The target was the pyruvoyl-dependent arginine decarboxylase AaxB from Candidatus Woykebacteria.

Target sequence: MQITVTAGRGEGSTTLSAFDAALKDAGIHNYNIIKLSSVIPPGTKVVRRKWKNSPSEHGKKLFTVLADQRSDLLGRSIAAGIGWYQIADGRGIFAEHTDMIESLNAKEAEKNVAEKIEATIKDLCAHREYTFNKKNFQKVISSVEVRKKPTCTIVAAVYEAQAFGEPSPAINQ

Starting minibinder sequence: SASFFDGLTPEEKLDFLWEVAEDAAEEIADSGYDFSASLVFQFVDAVFEEFGIDEDDEDLYNAFADLLDSDEFDDLLDSLQ

This is the structural model for those sequences.
């Protein structure tokens, strides 16, 4: 399977509408997001790009590891990020983190998230007895300064879209 | 000119894309926002559209994203701020 890591940022009149704008920028605002924890199935390829939604997918469940950070306090910087590590057969783990600092320095918020992600990934690898090799570790971080209005930044690892109301396969003969 | 890019080797494609990013660096630095993943993907999409590059070439897409996230490009942006 393929997992897409997308990113978005946005502003709005409230932190909720800023979040919707960030989802729109990432390409995922017309879905119902179902948050997943962190596990990457075997045989998975992870790619980095904006999500390309289809009109036929409007309102579907979107299974997603999500990092989101938002603020309505001007003069802050916010960051959201996802890191991941995969072993040779494609199995792995995601780690999502966010940060918020009280200055206009998005790069510092991004650095804080990068440090948390790497520390977490090393621990999650150790829990699974994966030998950490930095060349198999990747991350995506989106940061922004809160300058004018409520602001949000997100990173999302998108697994799949699934329709509501589909019956489970029946085992009745 | 539309087929110009398709005739390049993978290395030449990245050299061309670096030149595009370098030419845009002052505008990127002046944007008022930090150049992180959301804007990186937006910029890659815009460049691919402008030069007719196949966005389904995911290896090239992510290689260009890595270039824009590199220490070299960060240093360039910092020198312009």
């Amino acid at each position: 399977m393929q997992i897409t890591v997308t990113a978005g940022r946005g502003e709005g009149s409230t932190t909720l509408s800023a979040f919707d704008a960030a989802l729109k920028d990432a390409g995922i605002h017309n879905y119902n997001i179902i948050k997943l924890s962190s596990v990457i199935p075997p045989g998975t390829k992870v790619v980095r790009r904006k999500w390309k939604n289809s009109p036929s997918e409007h309102g579907k469940k979107l299974f997603t590891v999500l990092a989101d950070q938002r603020s309505d306090l001007l003069g802050r910087s916010i960051a959201a990020g996802i890191g991941w590590y995969q072993i040779a057969d494609g199995r792995g783990i995601f780690a999502e983190h966010t940060d918020m600092i009280e200055s206009l320095n998005a790069k510092e918020a991004e650095k804080n998230v990068a440090e948390k992600i790497e520390a977490t990934i090393k621990d999650l690898c150790a829990h699974r007895e994966y030998t950490f090799n930095k060349k198999n570790f990747q991350k995506v971080i989106s940061s922004v300064e809160v300058r004018k209005k409520p602001t949000c930044t997100i990173v999302a690892a998108v697994y799949e879209a699934q329709a509501f109301g589909e019956p489970s396969p029946a085992i009745n003969q | 000119s539309a087929s110009f890019f398709d005739g390049l080797t993978p290395e030449e494609k990245l050299d061309f894309l670096w030149e595009v990013a370098e030419d845009a660096a002052e505008e990127i630095a002046d944007s008022g926002y930090d150049f992180s993943a959301s804007l990186v993907f937006q910029f890659v999409d815009a460049v691919f559209e402008e030069f007719g590059i196949d966005e389904d070439d995911e290896d090239l897409y992510n290689a260009f994203a890595d270039l824009l996230d590199s220490d070299e490009f960060d240093d360039l942006l910092d020198s312009l701020q």

All structures and binding outcomes described here were predicted by computation, and none was measured experimentally.

The first design made D34A+Q42S in the starting binder. D34, in a loop, lay against target A106 and hydrogen-bonded to target R9 through its backbone, while Q42 in helix 3 only grazed target D25 and K50. The pair came out ahead in the prediction and became the parent sequence. A34 lightly brushed target R9, A106, S143 and E145, and S42 remained marginal. Removing an acid near target E145 may have helped, but neither mutation was tested alone.

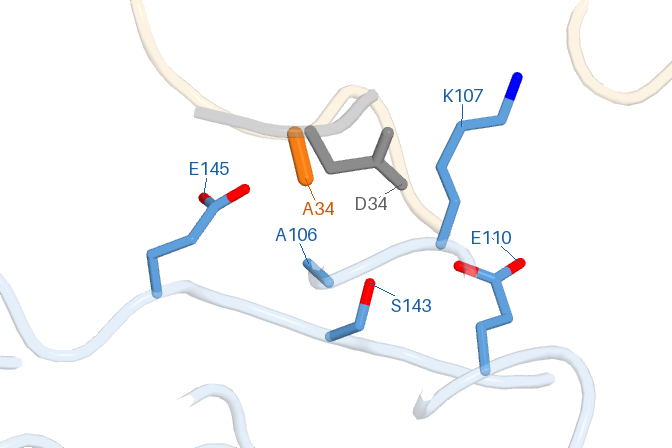
D34A, with the old side chain in gray, the new one in orange, and target A106, K107, E110, S143 and E145 in blue. Only one of the repeated predictions is pictured each time, with dashes for its possible hydrogen bonds; the text counts only contacts that most of the models share.

S42D put an acid where the serine had skimmed target D25 and K50. The prediction was essentially unchanged, and S42 stayed. The aspartate formed a salt bridge with target K50 but also sat close to the negative D25, so attraction and repulsion plausibly cancelled.

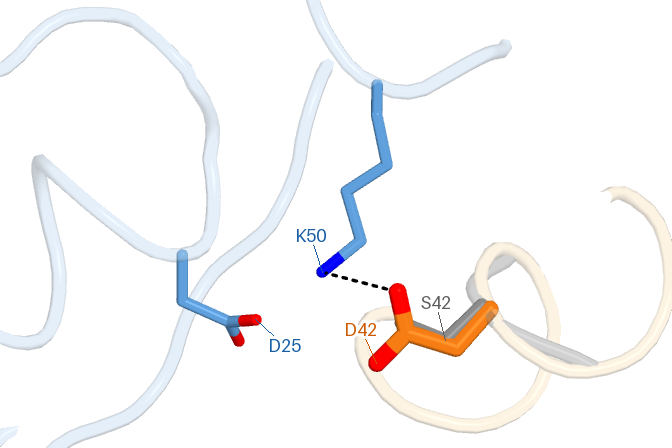
S42D beside target D25 and K50.

In S36R+E58Q, the loop serine had rested on target S142 and hydrogen-bonded to the S143 backbone, and the helix 4 glutamate had paired with target K45 and touched V47. This design came out far behind in the prediction. R36 reached target A106 and S143 and made a salt bridge with E110, but binder A37 lost its backbone hydrogen bond to target I141, and binder S38 its bond to target S142. The long arginine may have dislodged this segment from the target strand, although Q58 also gave up the K45 salt bridge.

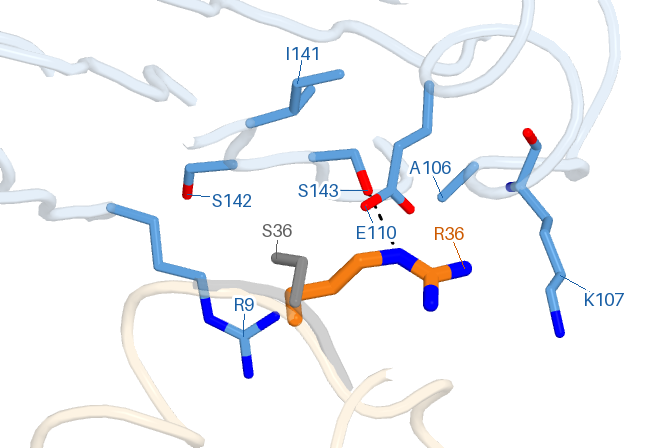
S36R with target A106, E110, I141, S142 and S143.

F41E replaced a helix 3 phenylalanine nestled among target T6, A7, R48, R49, K50 and V140. The prediction put it behind the parent sequence. E41 gained a salt bridge with target K50 and a hydrogen bond to the A7 backbone, but no longer lay against R48, R49 or V140. The polar bonds apparently could not replace a broad ring covering small side chains and the aliphatic stems of basic ones.

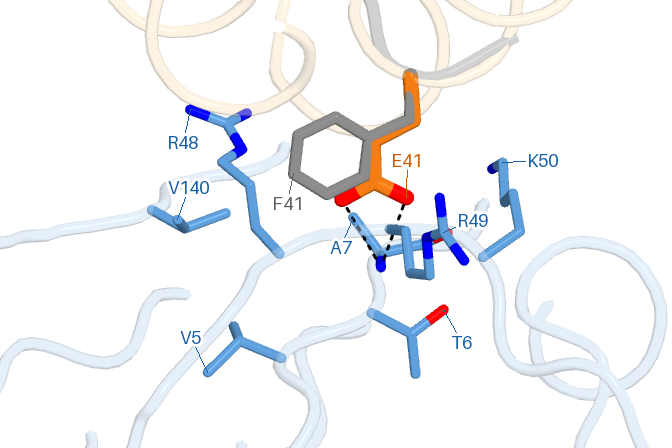
F41E among target T6, A7, R48, R49, K50 and V140.

A65V enlarged a helix 4 alanine that had no consistent contact with the target. It came out ahead in the prediction and joined the parent sequence. V65 made only glancing contact with target R48. Extra nonpolar surface beside the arginine's stem may have helped, though so light a touch hardly explains the gain.

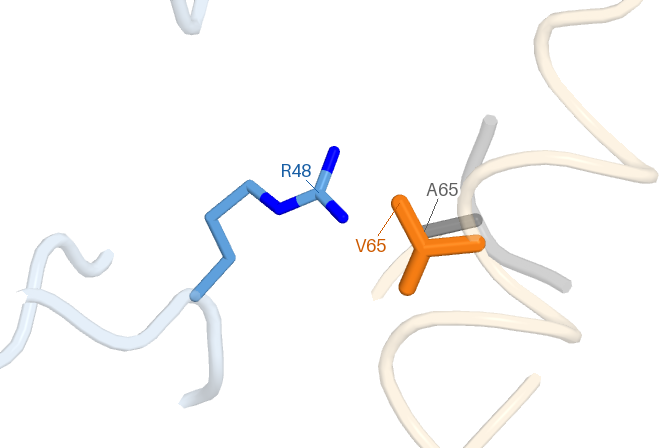
A65V near target R48.

G32Y added a ring to a loop glycine whose backbone hydrogen-bonded to target R147. The design finished level in the prediction and was not kept. The R147 bond disappeared, Y32 merely brushed target R9, and binder Y33 and S38 lost their packing against that arginine. New contacts from binder V65 to target R48 and binder Q81 to target K107 may have compensated.

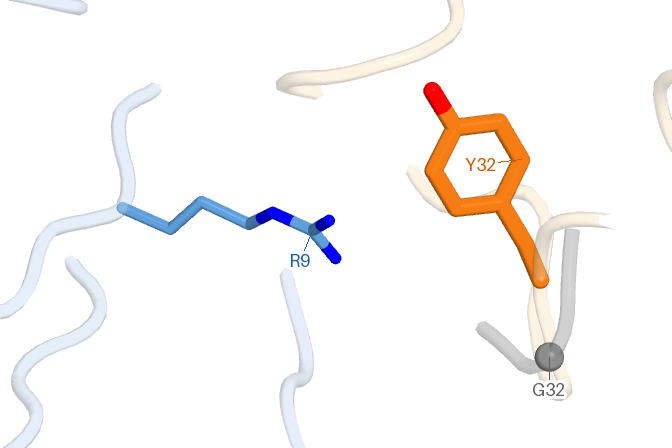
G32Y near target R9, with the old binder overlaid on the new pose.

F41I+D56E changed both the ring seated between target T6, A7, R48 to K50 and V140, and a loop aspartate then paired with target K52. In the prediction, it fell far behind. I41 retained only target R49 and K50, and E56 had no lasting partner. A shorter, branched side chain probably could not fill the ring's place despite being hydrophobic, but the lost salt bridge may have shared the blame.

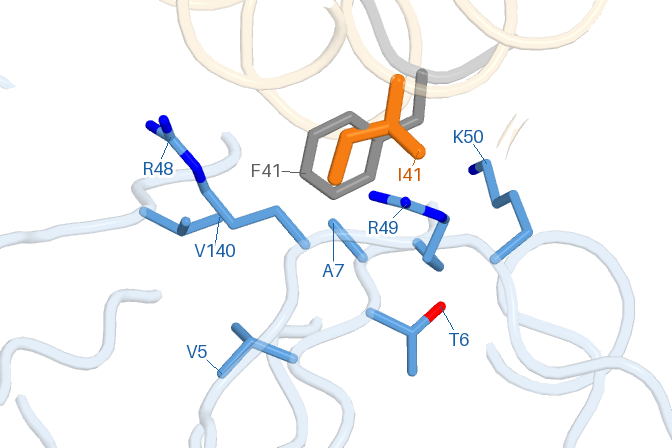
F41I among target T6, A7, R48, R49, K50 and V140.

F35E+L39E introduced acids at a loop phenylalanine that did not engage the target and a helix 3 leucine that leaned on target R9. It came out behind in the prediction. E39 kept that packing and added a salt bridge to R9, while E35 just reached target E110. However, binder G32 and S36 lost their hydrogen bonds to target R147 and S143, and binder Y33 left R9. The loop seemed to have been disturbed, and either mutation could have been responsible.

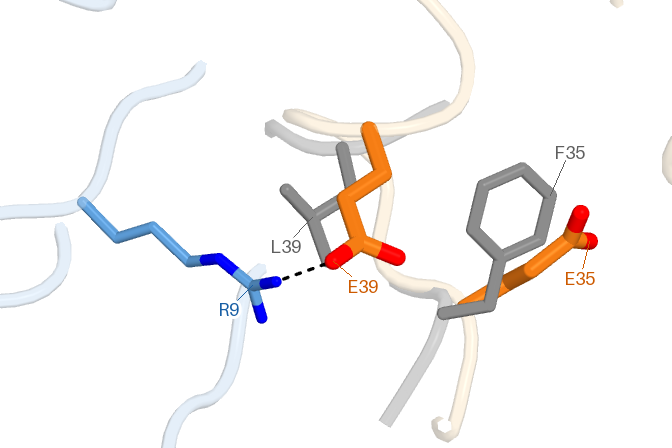
F35E+L39E with target R9.

Next came F41Q+E58S. F41 occupied its site around target A7 and V140, and E58 in this parent sequence hydrogen-bonded to target Q2 and formed salt bridges with K45 and R49. The design ended up behind in the prediction. Q41 bonded to the backbone of target V5 and A7 but lost R48 and V140, while S58 bonded to target K45 and touched V47. As with F41E, hydrogen bonds seemed a poor exchange for the ring, though the two mutations could not be separated.

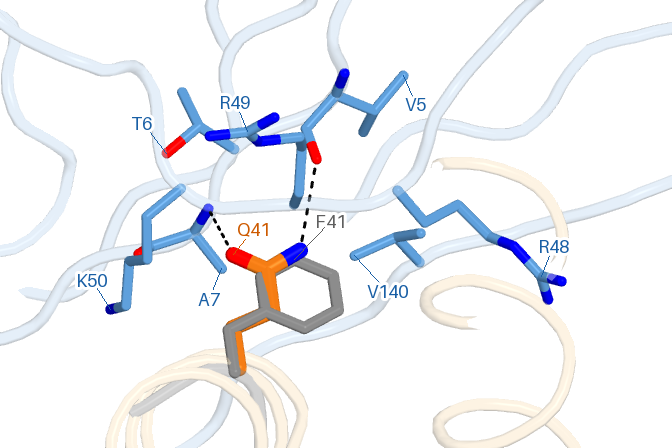
F41Q among target V5, T6, A7, R48, R49, K50 and V140.

E58V+L77V removed the same glutamate, with its links to target Q2, K45 and R49, and shortened a helix 5 leucine outside the interface. The prediction placed it neither ahead nor behind, so the parent sequence stood. V58 rested on target V47, binder Y61 gained contact with target R48, and V77 stayed uninvolved. The salt bridges at position 58 thus looked dispensable, perhaps because packing made up for them.

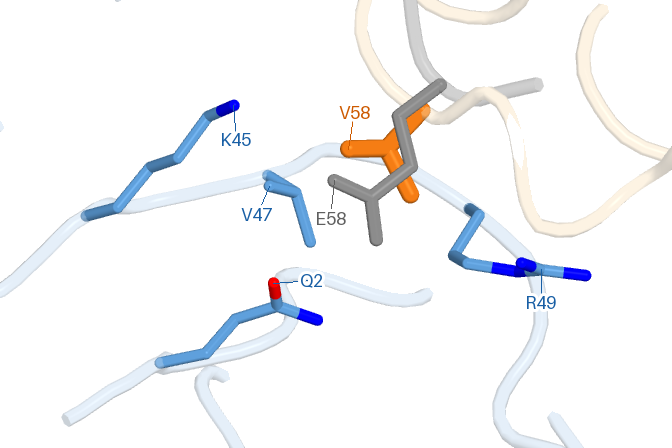
E58V with target Q2, K45, V47 and R49.

V40Q+E58D altered a helix 3 valine with no regular target partner and shortened the acid that reached target Q2, K45 and R49. This design came out ahead in the prediction, and both mutations entered the parent sequence. D58 kept the salt bridge to target R49 and lay against V47, and binder Y61 again met target R48. The shorter acid may have combined packing with charge pairing. Q40 did not engage the target, but an effect within the binder could not be excluded.

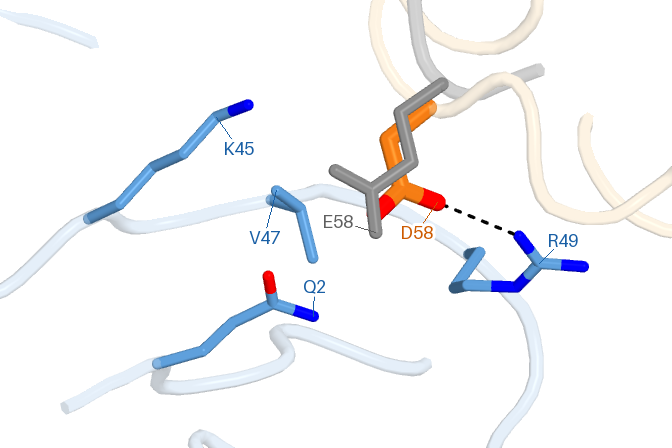
E58D with target Q2, K45, V47 and R49.

E55K reversed the charge of a loop glutamate that lay along target K52 in a salt bridge and bonded to target R49 through its own backbone. The predicted result was about even, and E55 was retained. K55 kept only the backbone bond, suggesting that this salt bridge contributed little.

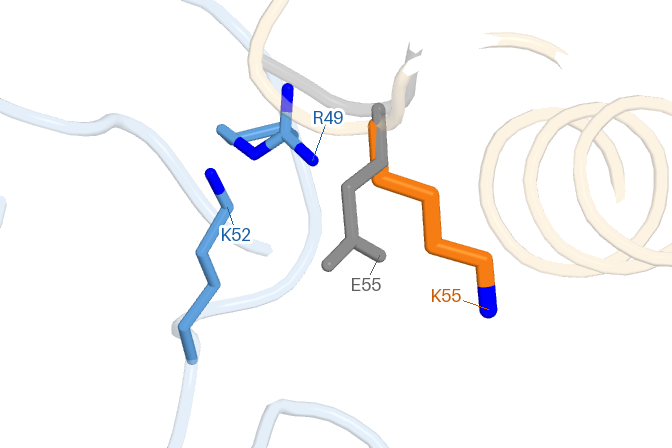
E55K beside target R49 and K52.

Y33E+E55V replaced a loop tyrosine spread over target R9, V144, E145 and R147, along with the glutamate paired with target K52. It too came out level in the prediction and was set aside. E33 made just a salt bridge with target R9, V55 kept the backbone bond to target R49, and binder G32 lost its bond to target R147. The new charge pair may have offset the lost aromatic packing.

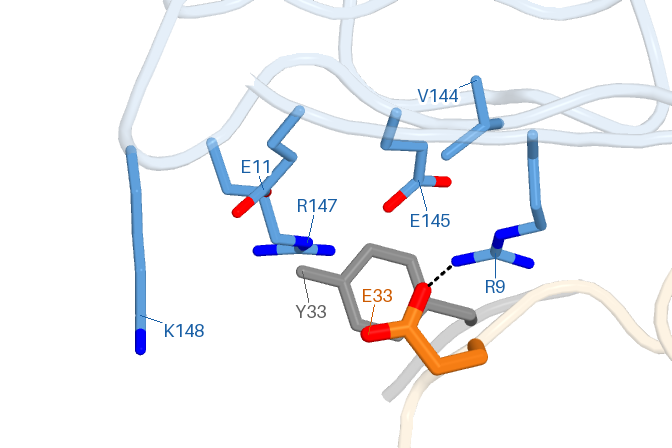
Y33E with target R9, E11, V144, E145 and R147.

S36N+A37V enlarged two small residues that both sat against target S142. S36 also bonded to the target S143 backbone, and A37, at the start of helix 3, paired backbone to backbone with target I141. The prediction left this design far behind. N36 preserved the S143 bond and V37 touched target V140 and S142, but the I141 bond was gone, as were contacts from binder G32 and Y33 to target R147, V144 and E145. Added bulk probably prevented a close approach to the strand, and new bonds from binder S38 to target D25 and K50 did not rescue it.

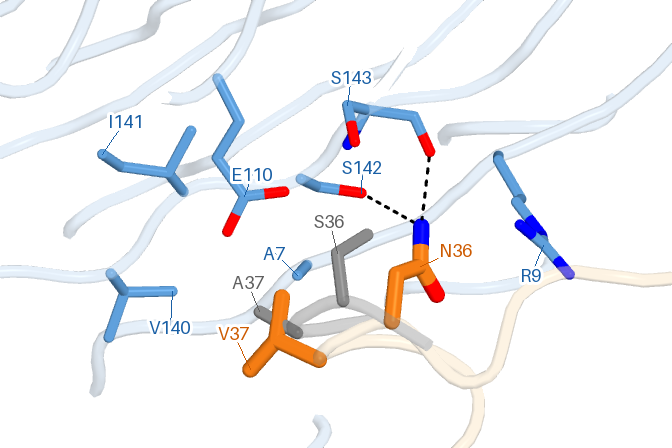
S36N+A37V with target V140, I141, S142 and S143.

E55N put a neutral amide in place of the glutamate contacting target R49 and K52. It roughly tied with the parent sequence in the prediction and was not adopted. N55 hydrogen-bonded to both residues through backbone and side chain, and binder D58 gained a bond to target Q2. The backbone bond to R49 survived every mutation at position 55, which may explain the tolerance there.

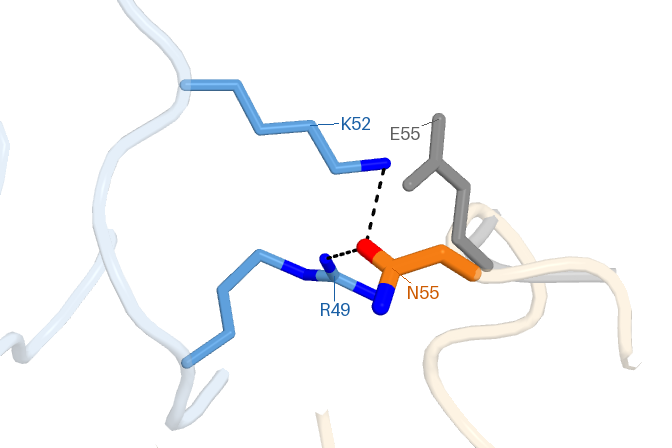
E55N beside target R49 and K52.

The best design overall carried D34A+V40Q+Q42S+E58D+A65V. It came out far ahead of the starting binder in the prediction, with a confidently modelled interface.

Final sequence: SASFFDGLTPEEKLDFLWEVAEDAAEEIADSGYAFSASLQFSFVDAVFEEFGIDEDDDDLYNAFVDLLDSDEFDDLLDSLQ

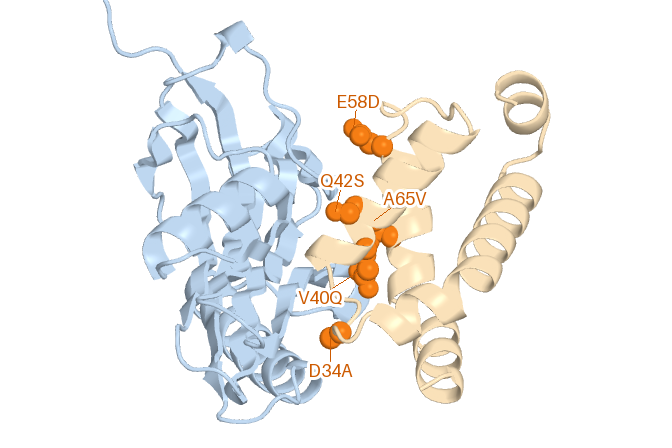
The final complex, with the target in pale blue, the binder in pale orange and side chains that differ from the start as orange spheres.

The predictions favored a binder that held its backbone close to the target's I141 to S143 strand, using the small residues S36 and A37. Both designs that added bulk there lost the I141 backbone bond and fell far behind, although each carried two mutations. They also favored phenylalanine at binder position 41, covering target T6, A7, R48 to K50 and V140. Designs with an acid, an amide or a branched aliphatic residue there all trailed.

Around these anchors, the preferred binder kept F35 and L39 and carried A34 with S42, Q40 with D58, and V65, the only mutation shown to help on its own. Its acids at positions 56, 58, 59, 66 and 74 faced target K52, R49, K45, R48 and K107, respectively. Binder positions 32, 33 and especially 55 tolerated the changes tried. The predictions argued against crowding the strand or trading the packing of F41 for extra salt bridges and hydrogen bonds.